# Side-chain swaps in a minibinder against a bacterial DUF3795 domain-containing protein

The target was a bacterial DUF3795 domain-containing protein: MDTGWLAACGLDCGPCEIRLAPADEVAARVVVDWFRSQGWLAEGEGMAQVLDRKMYCTGCLGSRETHWSADCWILTCCVDQRGHDNCAQCERFPCPRLVDWARQNEGYGAALARLQRLHAGSGMPPA

The starting minibinder was: SNAYYSAQDLHIALRAILRVVEAGNYDREILKKQYERFARLVEKLPEDDRESFESIMRRIRERLYP

Backbone model:
Amino acid sequence: MDTGWLAACGLDCGPCEIRLAPADEVAARVVVDWFRSQGWLAEGEGMAQVLDRKMYCTGCLGSRETHWSADCWILTCCVDQRGHDNCAQCERFPCPRLVDWARQNEGYGAALARLQRLHAGSGMPPA
Amino acid sequence: SNAYYSAQDLHIALRAILRVVEAGNYDREILKKQYERFARLVEKLPEDDRESFESIMRRIRERLYP
Repeated sequence: MDTGWLAACGLDCGPCEIRLAPADEVAARVVVDWFRSQGWLAEGEGMAQVLDRKMYCTGCLGSRETHWSADCWILTCCVDQRGHDNCAQCERFPCPRLVDWARQNEGYGAALARLQRLHAGSGMPPA
Repeated sequence: SNAYYSAQDLHIALRAILRVVEAGNYDREILKKQYERFARLVEKLPEDDRESFESIMRRIRERLYP
């Protein structure tokens, strides 16, 4: 089943360079340049160090060692505690805690909207 | 605006710092300044989001302020 690279919170991780970098040269260049600009890689360091230091992401359903937000409360609640793939699968969706989180910025709002569309399609009664 | 940091942005930045300090090849003073800036931004987040940073921030501090 290809649901794309949807995060537990509804963010679309498909185009995320941190996730793509291990297998995509263009994304790798973006990540290395960004990390160098922040001082997280030295001038002579590159993708070899990114891989060795596990500075990439394998998604919310992957290893916590290669997760960019391993202690995220949404990930903890949704995946670890309730066993869901994303919050749209929760019987409490959309919970007030998630709604408040989504109001922090437009990207989070779009993530919630994406989950709302999935939820409506998963068990919707006649309108 | 784009001037503030979301909780996701802060998770990304702090995870990068954690991986760098764990690797042991870094400029301690540069990372301390970055860590302290991001820690102050975390304090501005809602309580639920702040709690999700406790473990990662402790792990970073153990390496930067031994």

All structures and binding effects were computed rather than measured.

## L31W

Once L31W was introduced, the predicted interaction weakened. Binder Leu31, in helix 2, had only grazed target Trp40. The mutant could not be placed reliably, so crowding by the larger ring remained a conjecture, and the starting sequence stayed the working design.

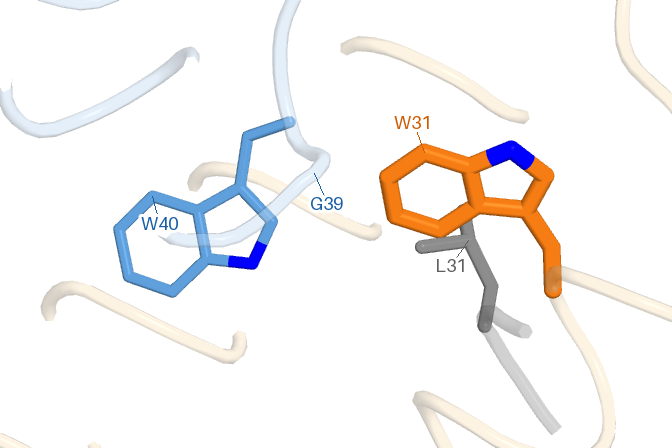
L31W near target Gly39 and Trp40, with the old side chain gray, the new one orange and target residues blue. Throughout, dashed lines are the polar contacts of just the one model drawn; the discussion ignores those that don't recur across predictions.

## A16R and R19E

When the binder carried A16R and R19E, its predicted affinity fell. In helix 1, binder Ala16 had rested against target Trp40 and Trp68, while Arg19 met target Met55 and the Glu65 backbone. No dependable complex emerged; arginine plausibly fitted poorly between the tryptophans.

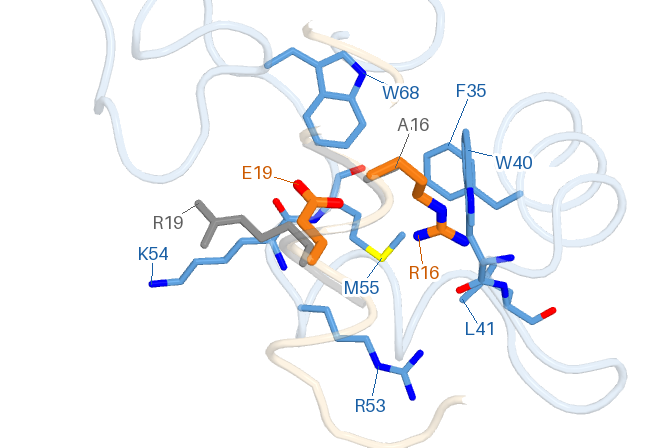
A16R and R19E, overlaid on the earlier pose, near target Trp40, Met55 and Trp68.

## A13K, A16E, R19M and S52K

Together, A13K, A16E, R19M and S52K appeared detrimental to predicted binding. Charges replaced both binder alanines lying against target Trp40, and methionine lacked arginine's hydrogen-bonding group. Burying charge may have been costly, but the new geometry was uncertain and no swap was isolated.

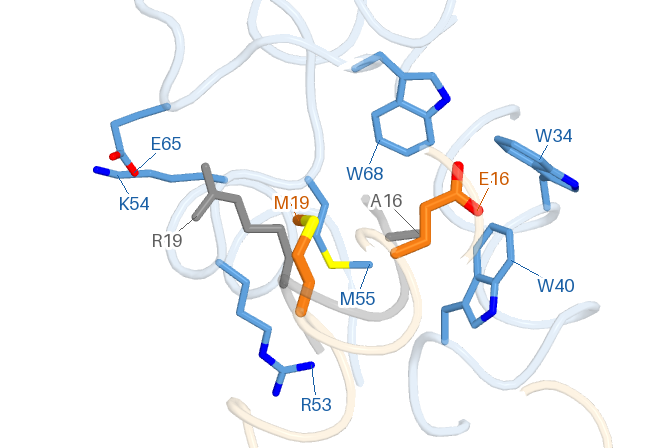
R19M and A16E near target Trp40, Met55, Glu65 and Trp68.

## I12L and S52K

I12L and S52K, within the binding region, disfavored modelled binding. Binder Ile12 had nestled against target Trp34 and Trp68, while Ser52, in helix 3, skirted target Asp71 to Trp73. Without a trustworthy structure, leucine's different branching and lysine's length were equally possible causes.

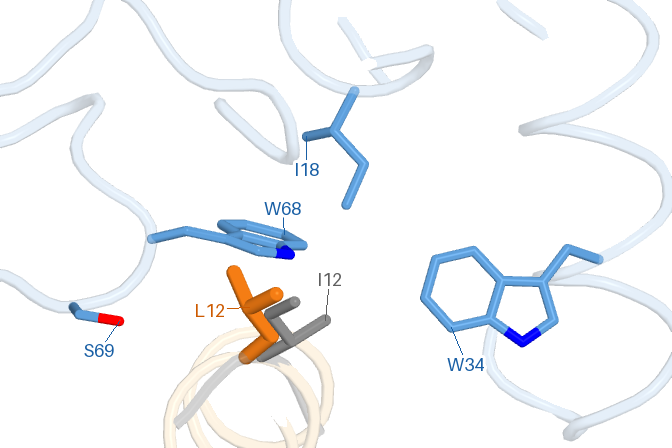
I12L, overlaid on the earlier pose, near target Ile18, Trp34 and Trp68.

## N25Q

Relative to the working design, N25Q reduced predicted binding. Binder Asn25, in a loop, had hydrogen-bonded to target Glu45. Glutamine carries the same amide one carbon farther out, suggesting that reach mattered, although its contacts could not be established.

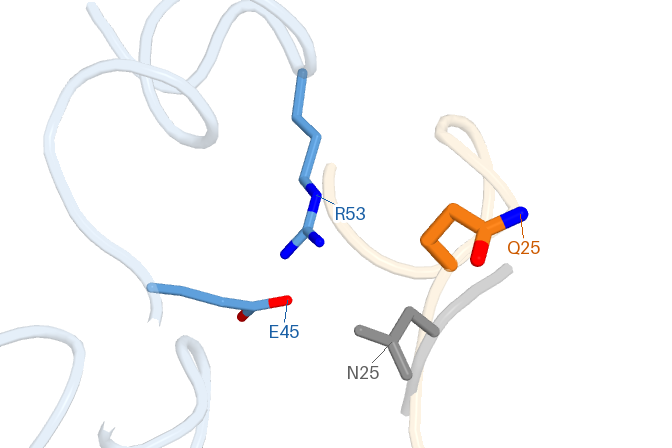
N25Q near target Glu45 and Arg53.

## Q8H, K33R, Q34L and I56T

Adding Q8H, K33R, Q34L and I56T was expected to make binding weaker. Binder Gln8 had contacted target Leu11 and Tyr108, and Gln34 had hydrogen-bonded to target Trp40 and the Gln38 backbone, which a leucine side chain cannot do. Binder Lys33 and Ile56 had been peripheral. The mutant's placement remained unresolved.

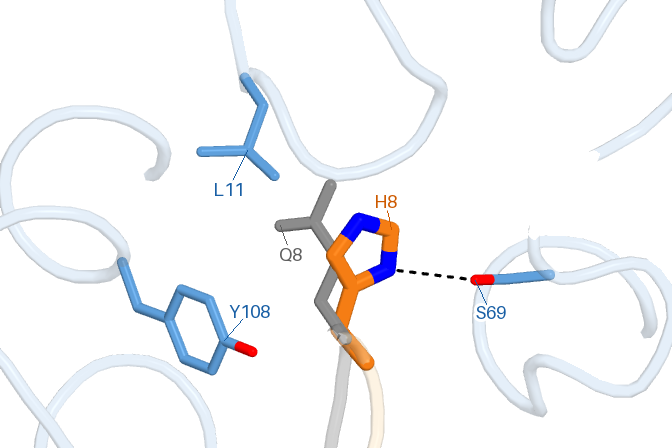
Q8H near target Leu11, Ser69 and Tyr108.

## R15E

With R15E introduced, the computed interaction weakened. Binder Arg15, in helix 1, had lain against target Trp68 and hydrogen-bonded to the His67 backbone. Glutamate, shorter and unable to donate hydrogen bonds, probably filled neither role, though no reliable model showed this.

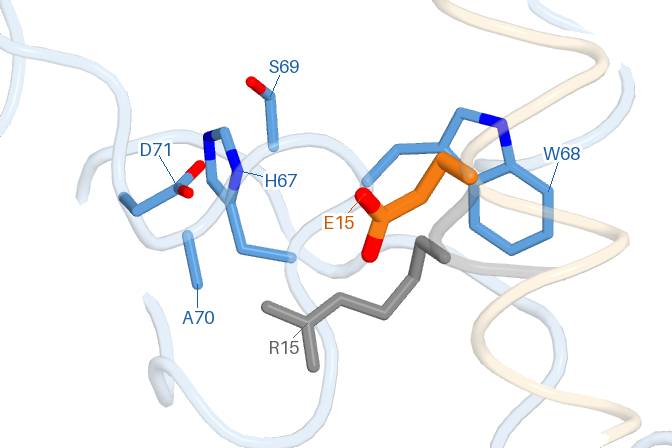
R15E near target His67, Trp68 and Asp71.

## N25L and L45T

For a binder carrying N25L and L45T, predicted affinity dropped. Of these loop swaps, the first removed the amide that had bonded to target Glu45, and the second shortened a residue brushing target Gln104. The resulting arrangement was too uncertain to interpret.

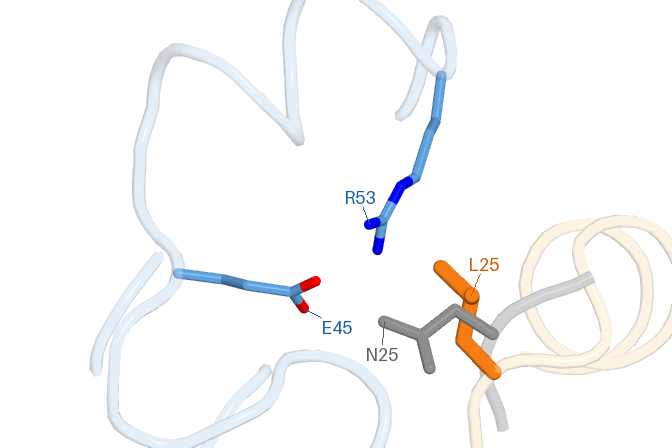
N25L near target Glu45 and Arg53.

## A13E and S52E

A13E with S52E appeared harmful to modelled binding and left the binder's orientation in doubt. Binder Ala13 had sat against target Trp40, and Ser52 near target Asp71. An aromatic face and a like charge were both plausibly poor neighbors for glutamate.

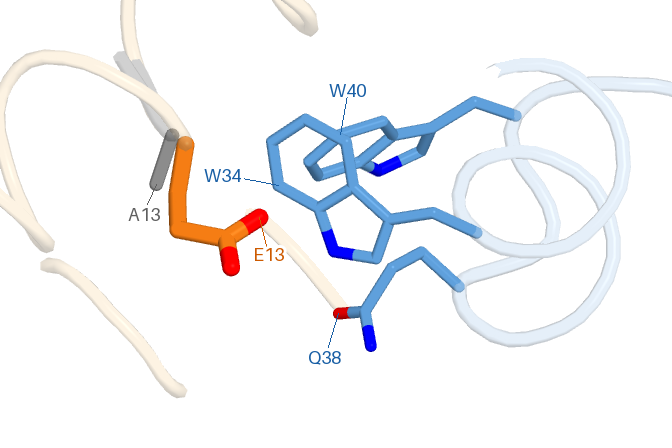
A13E near target Trp34, Gln38 and Trp40.

## I12K and D48E

At the interface, I12K and D48E disfavored predicted binding. Lysine brought charge to a position that had faced target Trp34 and Trp68, while glutamate lengthened the helix 3 acid paired with target Arg97. Either could have hurt; the new contacts were undetermined.

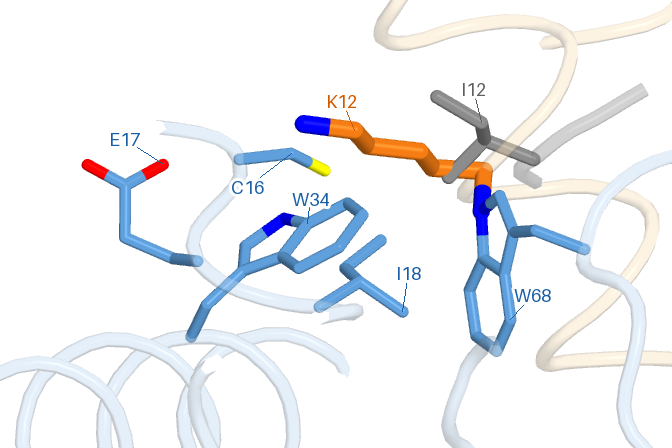
I12K near target Ile18, Trp34 and Trp68.

## H11Y

What H11Y did to computed binding was reduce it. Binder His11, in helix 1, had leaned on target Ser69, where tyrosine may have been too large, although no convincing complex was obtained. The working design was still the starting sequence.

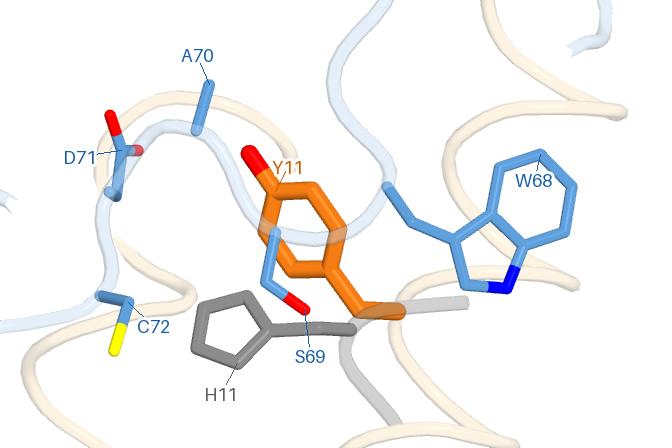
H11Y near target Trp68, Ser69 and Asp71.

## R19K

Adding R19K was predicted to make binding tighter. Binder Arg19 had contacted target Met55 and hydrogen-bonded to the Glu65 backbone; lysine instead lay along target Lys54 and Met55. That packing may have outweighed the lost bond and losses elsewhere: binder Ser6 left target Tyr108, and binder Asp48 stopped packing against target Arg97. This mutant became the working design.

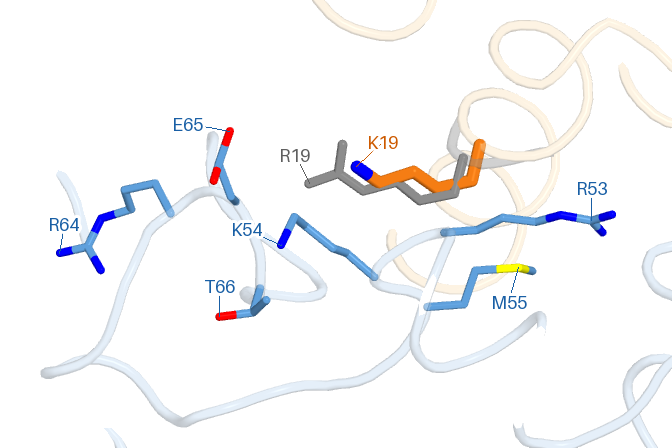
R19K near target Lys54, Met55 and Glu65.

## Y4H and S55R

Once Y4H and S55R were introduced, the predicted interaction strengthened, and both were kept. In helix 3, binder Ser55 had scarcely reached target Asp71, whereas Arg55 pressed against it and formed a salt bridge. Binder Asp49 and Ser52 also gained hydrogen bonds to target Trp73. Binder loop position 4 had no lasting contact just before or after the swap, making the charge pair the likelier, though unproven, cause.

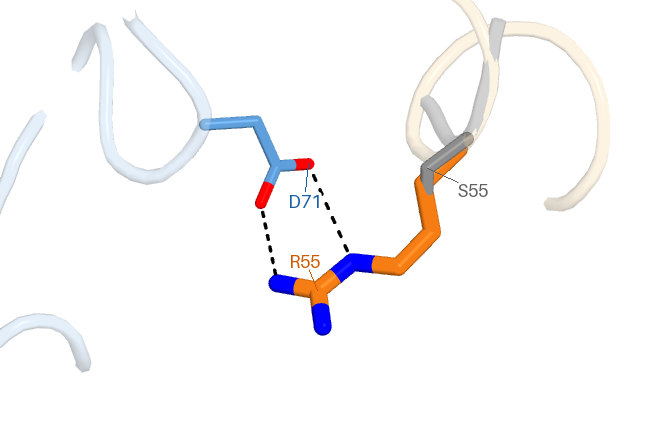
S55R near target Asp71.

## K19R and Q34K

When the binder carried K19R and Q34K, its predicted affinity fell sharply, with no credible bound arrangement. Binder Lys19 had touched target Met55, as arginine had earlier. Suspicion therefore fell more on helix 2, where lysine may have failed to reproduce the hydrogen bonds from Gln34 to target Gln38 and Trp40.

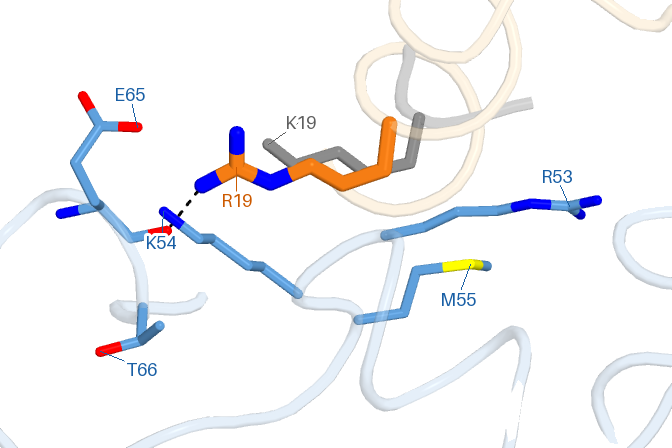
K19R near target Lys54, Met55 and Glu65.

## I56T

I56T appeared beneficial to predicted binding and was retained. Isoleucine and threonine alike only skimmed target Asp71 from helix 3, so local contacts did not explain the gain. Farther away, binder Arg15 moved a hydrogen bond from the backbone of target Glu65 to that of Arg64, and binder Lys19 took up the Glu65 backbone.

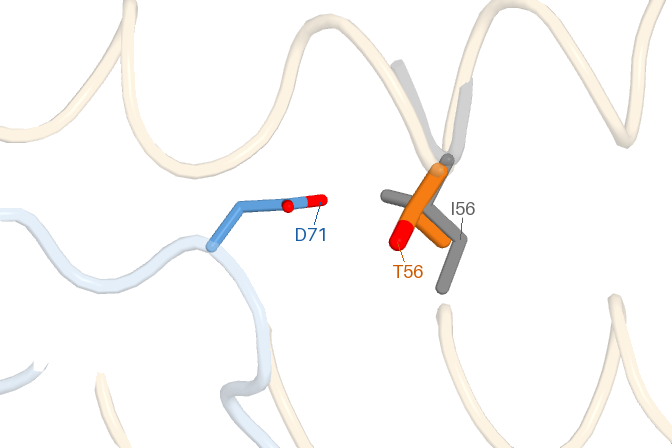
I56T near target Asp71.

## Q8H and Q34L

Within the binding region, Q8H and Q34L strongly disfavored modelled binding, and the mutant could not be positioned with confidence. Binder Gln8 had bonded to target Tyr108 through its backbone, which histidine shares. Leucine, however, removed the amide linking binder position 34 to target Gln38 and Trp40, probably the greater loss.

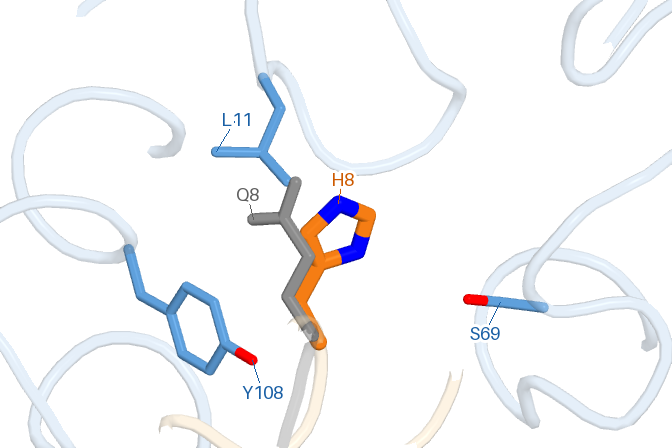
Q8H near target Leu11, Ser69 and Tyr108.

## A3S, K19R, L31M and F38Y

Relative to the working design, A3S, K19R, L31M and F38Y improved predicted binding, and all were carried forward. Binder Arg19 gave up target Lys54, kept the Met55 and Glu65 backbone contacts, and added a salt bridge to Glu65. In helix 2, previously unengaged positions came into light contact: Met31 with target Gly39, and Tyr38 with target Gln38 and Trp40. Binder position 3 stayed uninvolved. No single swap could be credited.

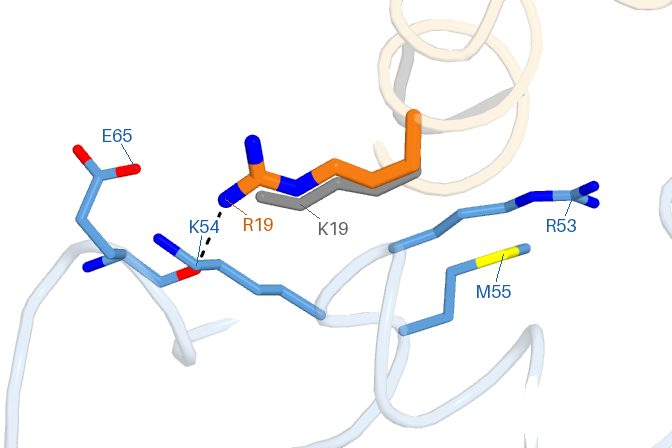
K19R near target Lys54, Met55 and Glu65.

## Q8R and V20K

Adding Q8R and V20K was expected to make binding much weaker. Binder Arg8 lost the backbone bond to target Tyr108 and merely brushed target Cys16 to Ile18 and Trp68. Binder Lys20 still lay against target Trp40, as valine had, but brought positive charge close to target Arg53, suggesting repulsion. New links from binder Arg15 and Glu51 to target Glu65 and Arg97, respectively, did not compensate.

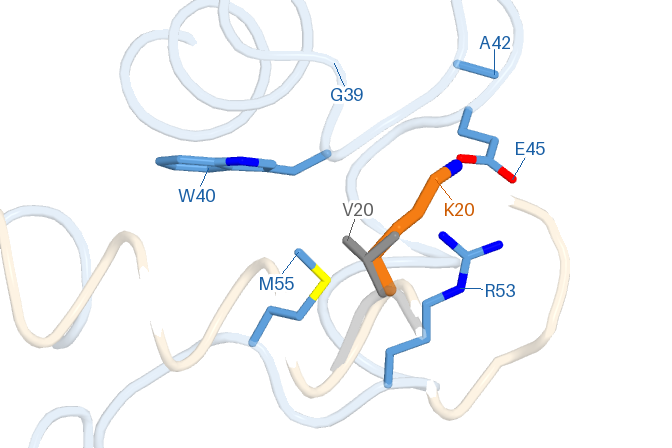
V20K near target Trp40 and Arg53.

## Q8H and I30L

Once Q8H and I30L were introduced, the computed interaction strengthened, and both were adopted. Binder His8 lost the backbone bond to target Tyr108, keeping only a glancing contact. Binder Leu30 edged up to target Gln38 and Gly39, where isoleucine had made no steady contact, and binder Met31 settled onto target Trp40, possibly explaining the gain. Tolerance of His8 here further implicated Q34L in the earlier losses.

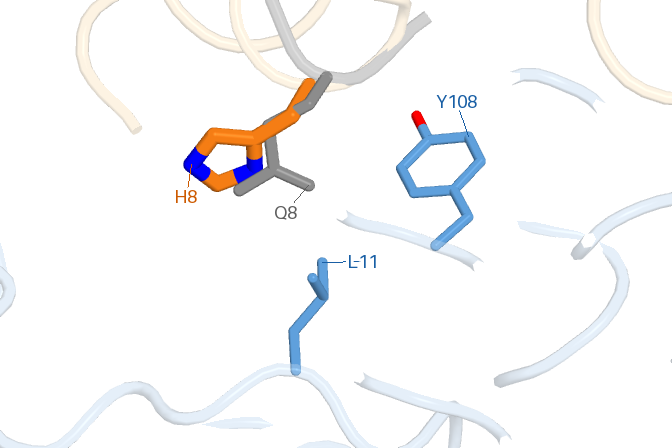
Q8H near target Leu11 and Tyr108.

## What the target favored

The best design carried A3S, Y4H, Q8H, I30L, L31M, F38Y, S55R and I56T, and was predicted to bind far better than the start: SNSHYSAHDLHIALRAILRVVEAGNYDRELMKKQYERYARLVEKLPEDDRESFERTMRRIRERLYP

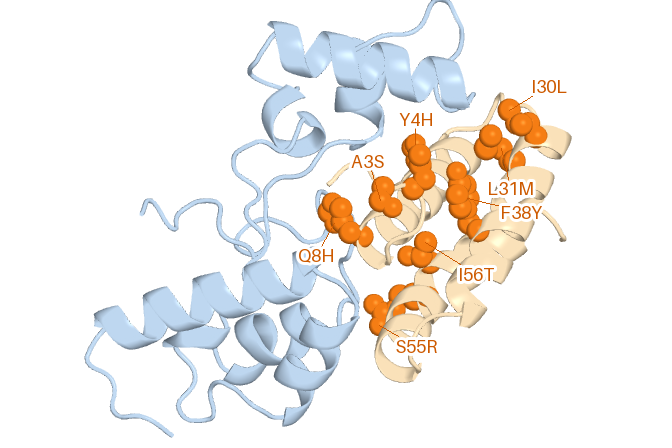
The final complex, with the target pale blue, the binder pale orange and side chains differing from the start as orange spheres.

The predictions favored a compact, nonpolar face on helix 1, with binder Ile12, Ala13, Ala16 and Val20 covering target Trp34, Trp40 and Trp68. At its edge, binder His11 met target Ser69, while Arg15 and either arginine or lysine at position 19 reached the target backbone.

On helix 2, the models favored Gln34, hydrogen-bonded to target Gln38 and Trp40, with Met31 against Trp40. Helix 3 called for polar side chains: binder Asp48 paired with target Arg97, Asp49 bonded to target Trp73 and Gln104, Ser52 bonded to the target backbone, and Arg55 paired with target Asp71.

Predicted binding fell in every mutant that charged the nonpolar face or replaced binder Gln34 or Ser52, although those swaps always came with others. Single swaps argued directly against tyrosine at binder position 11, glutamate at 15, glutamine at 25 and tryptophan at 31.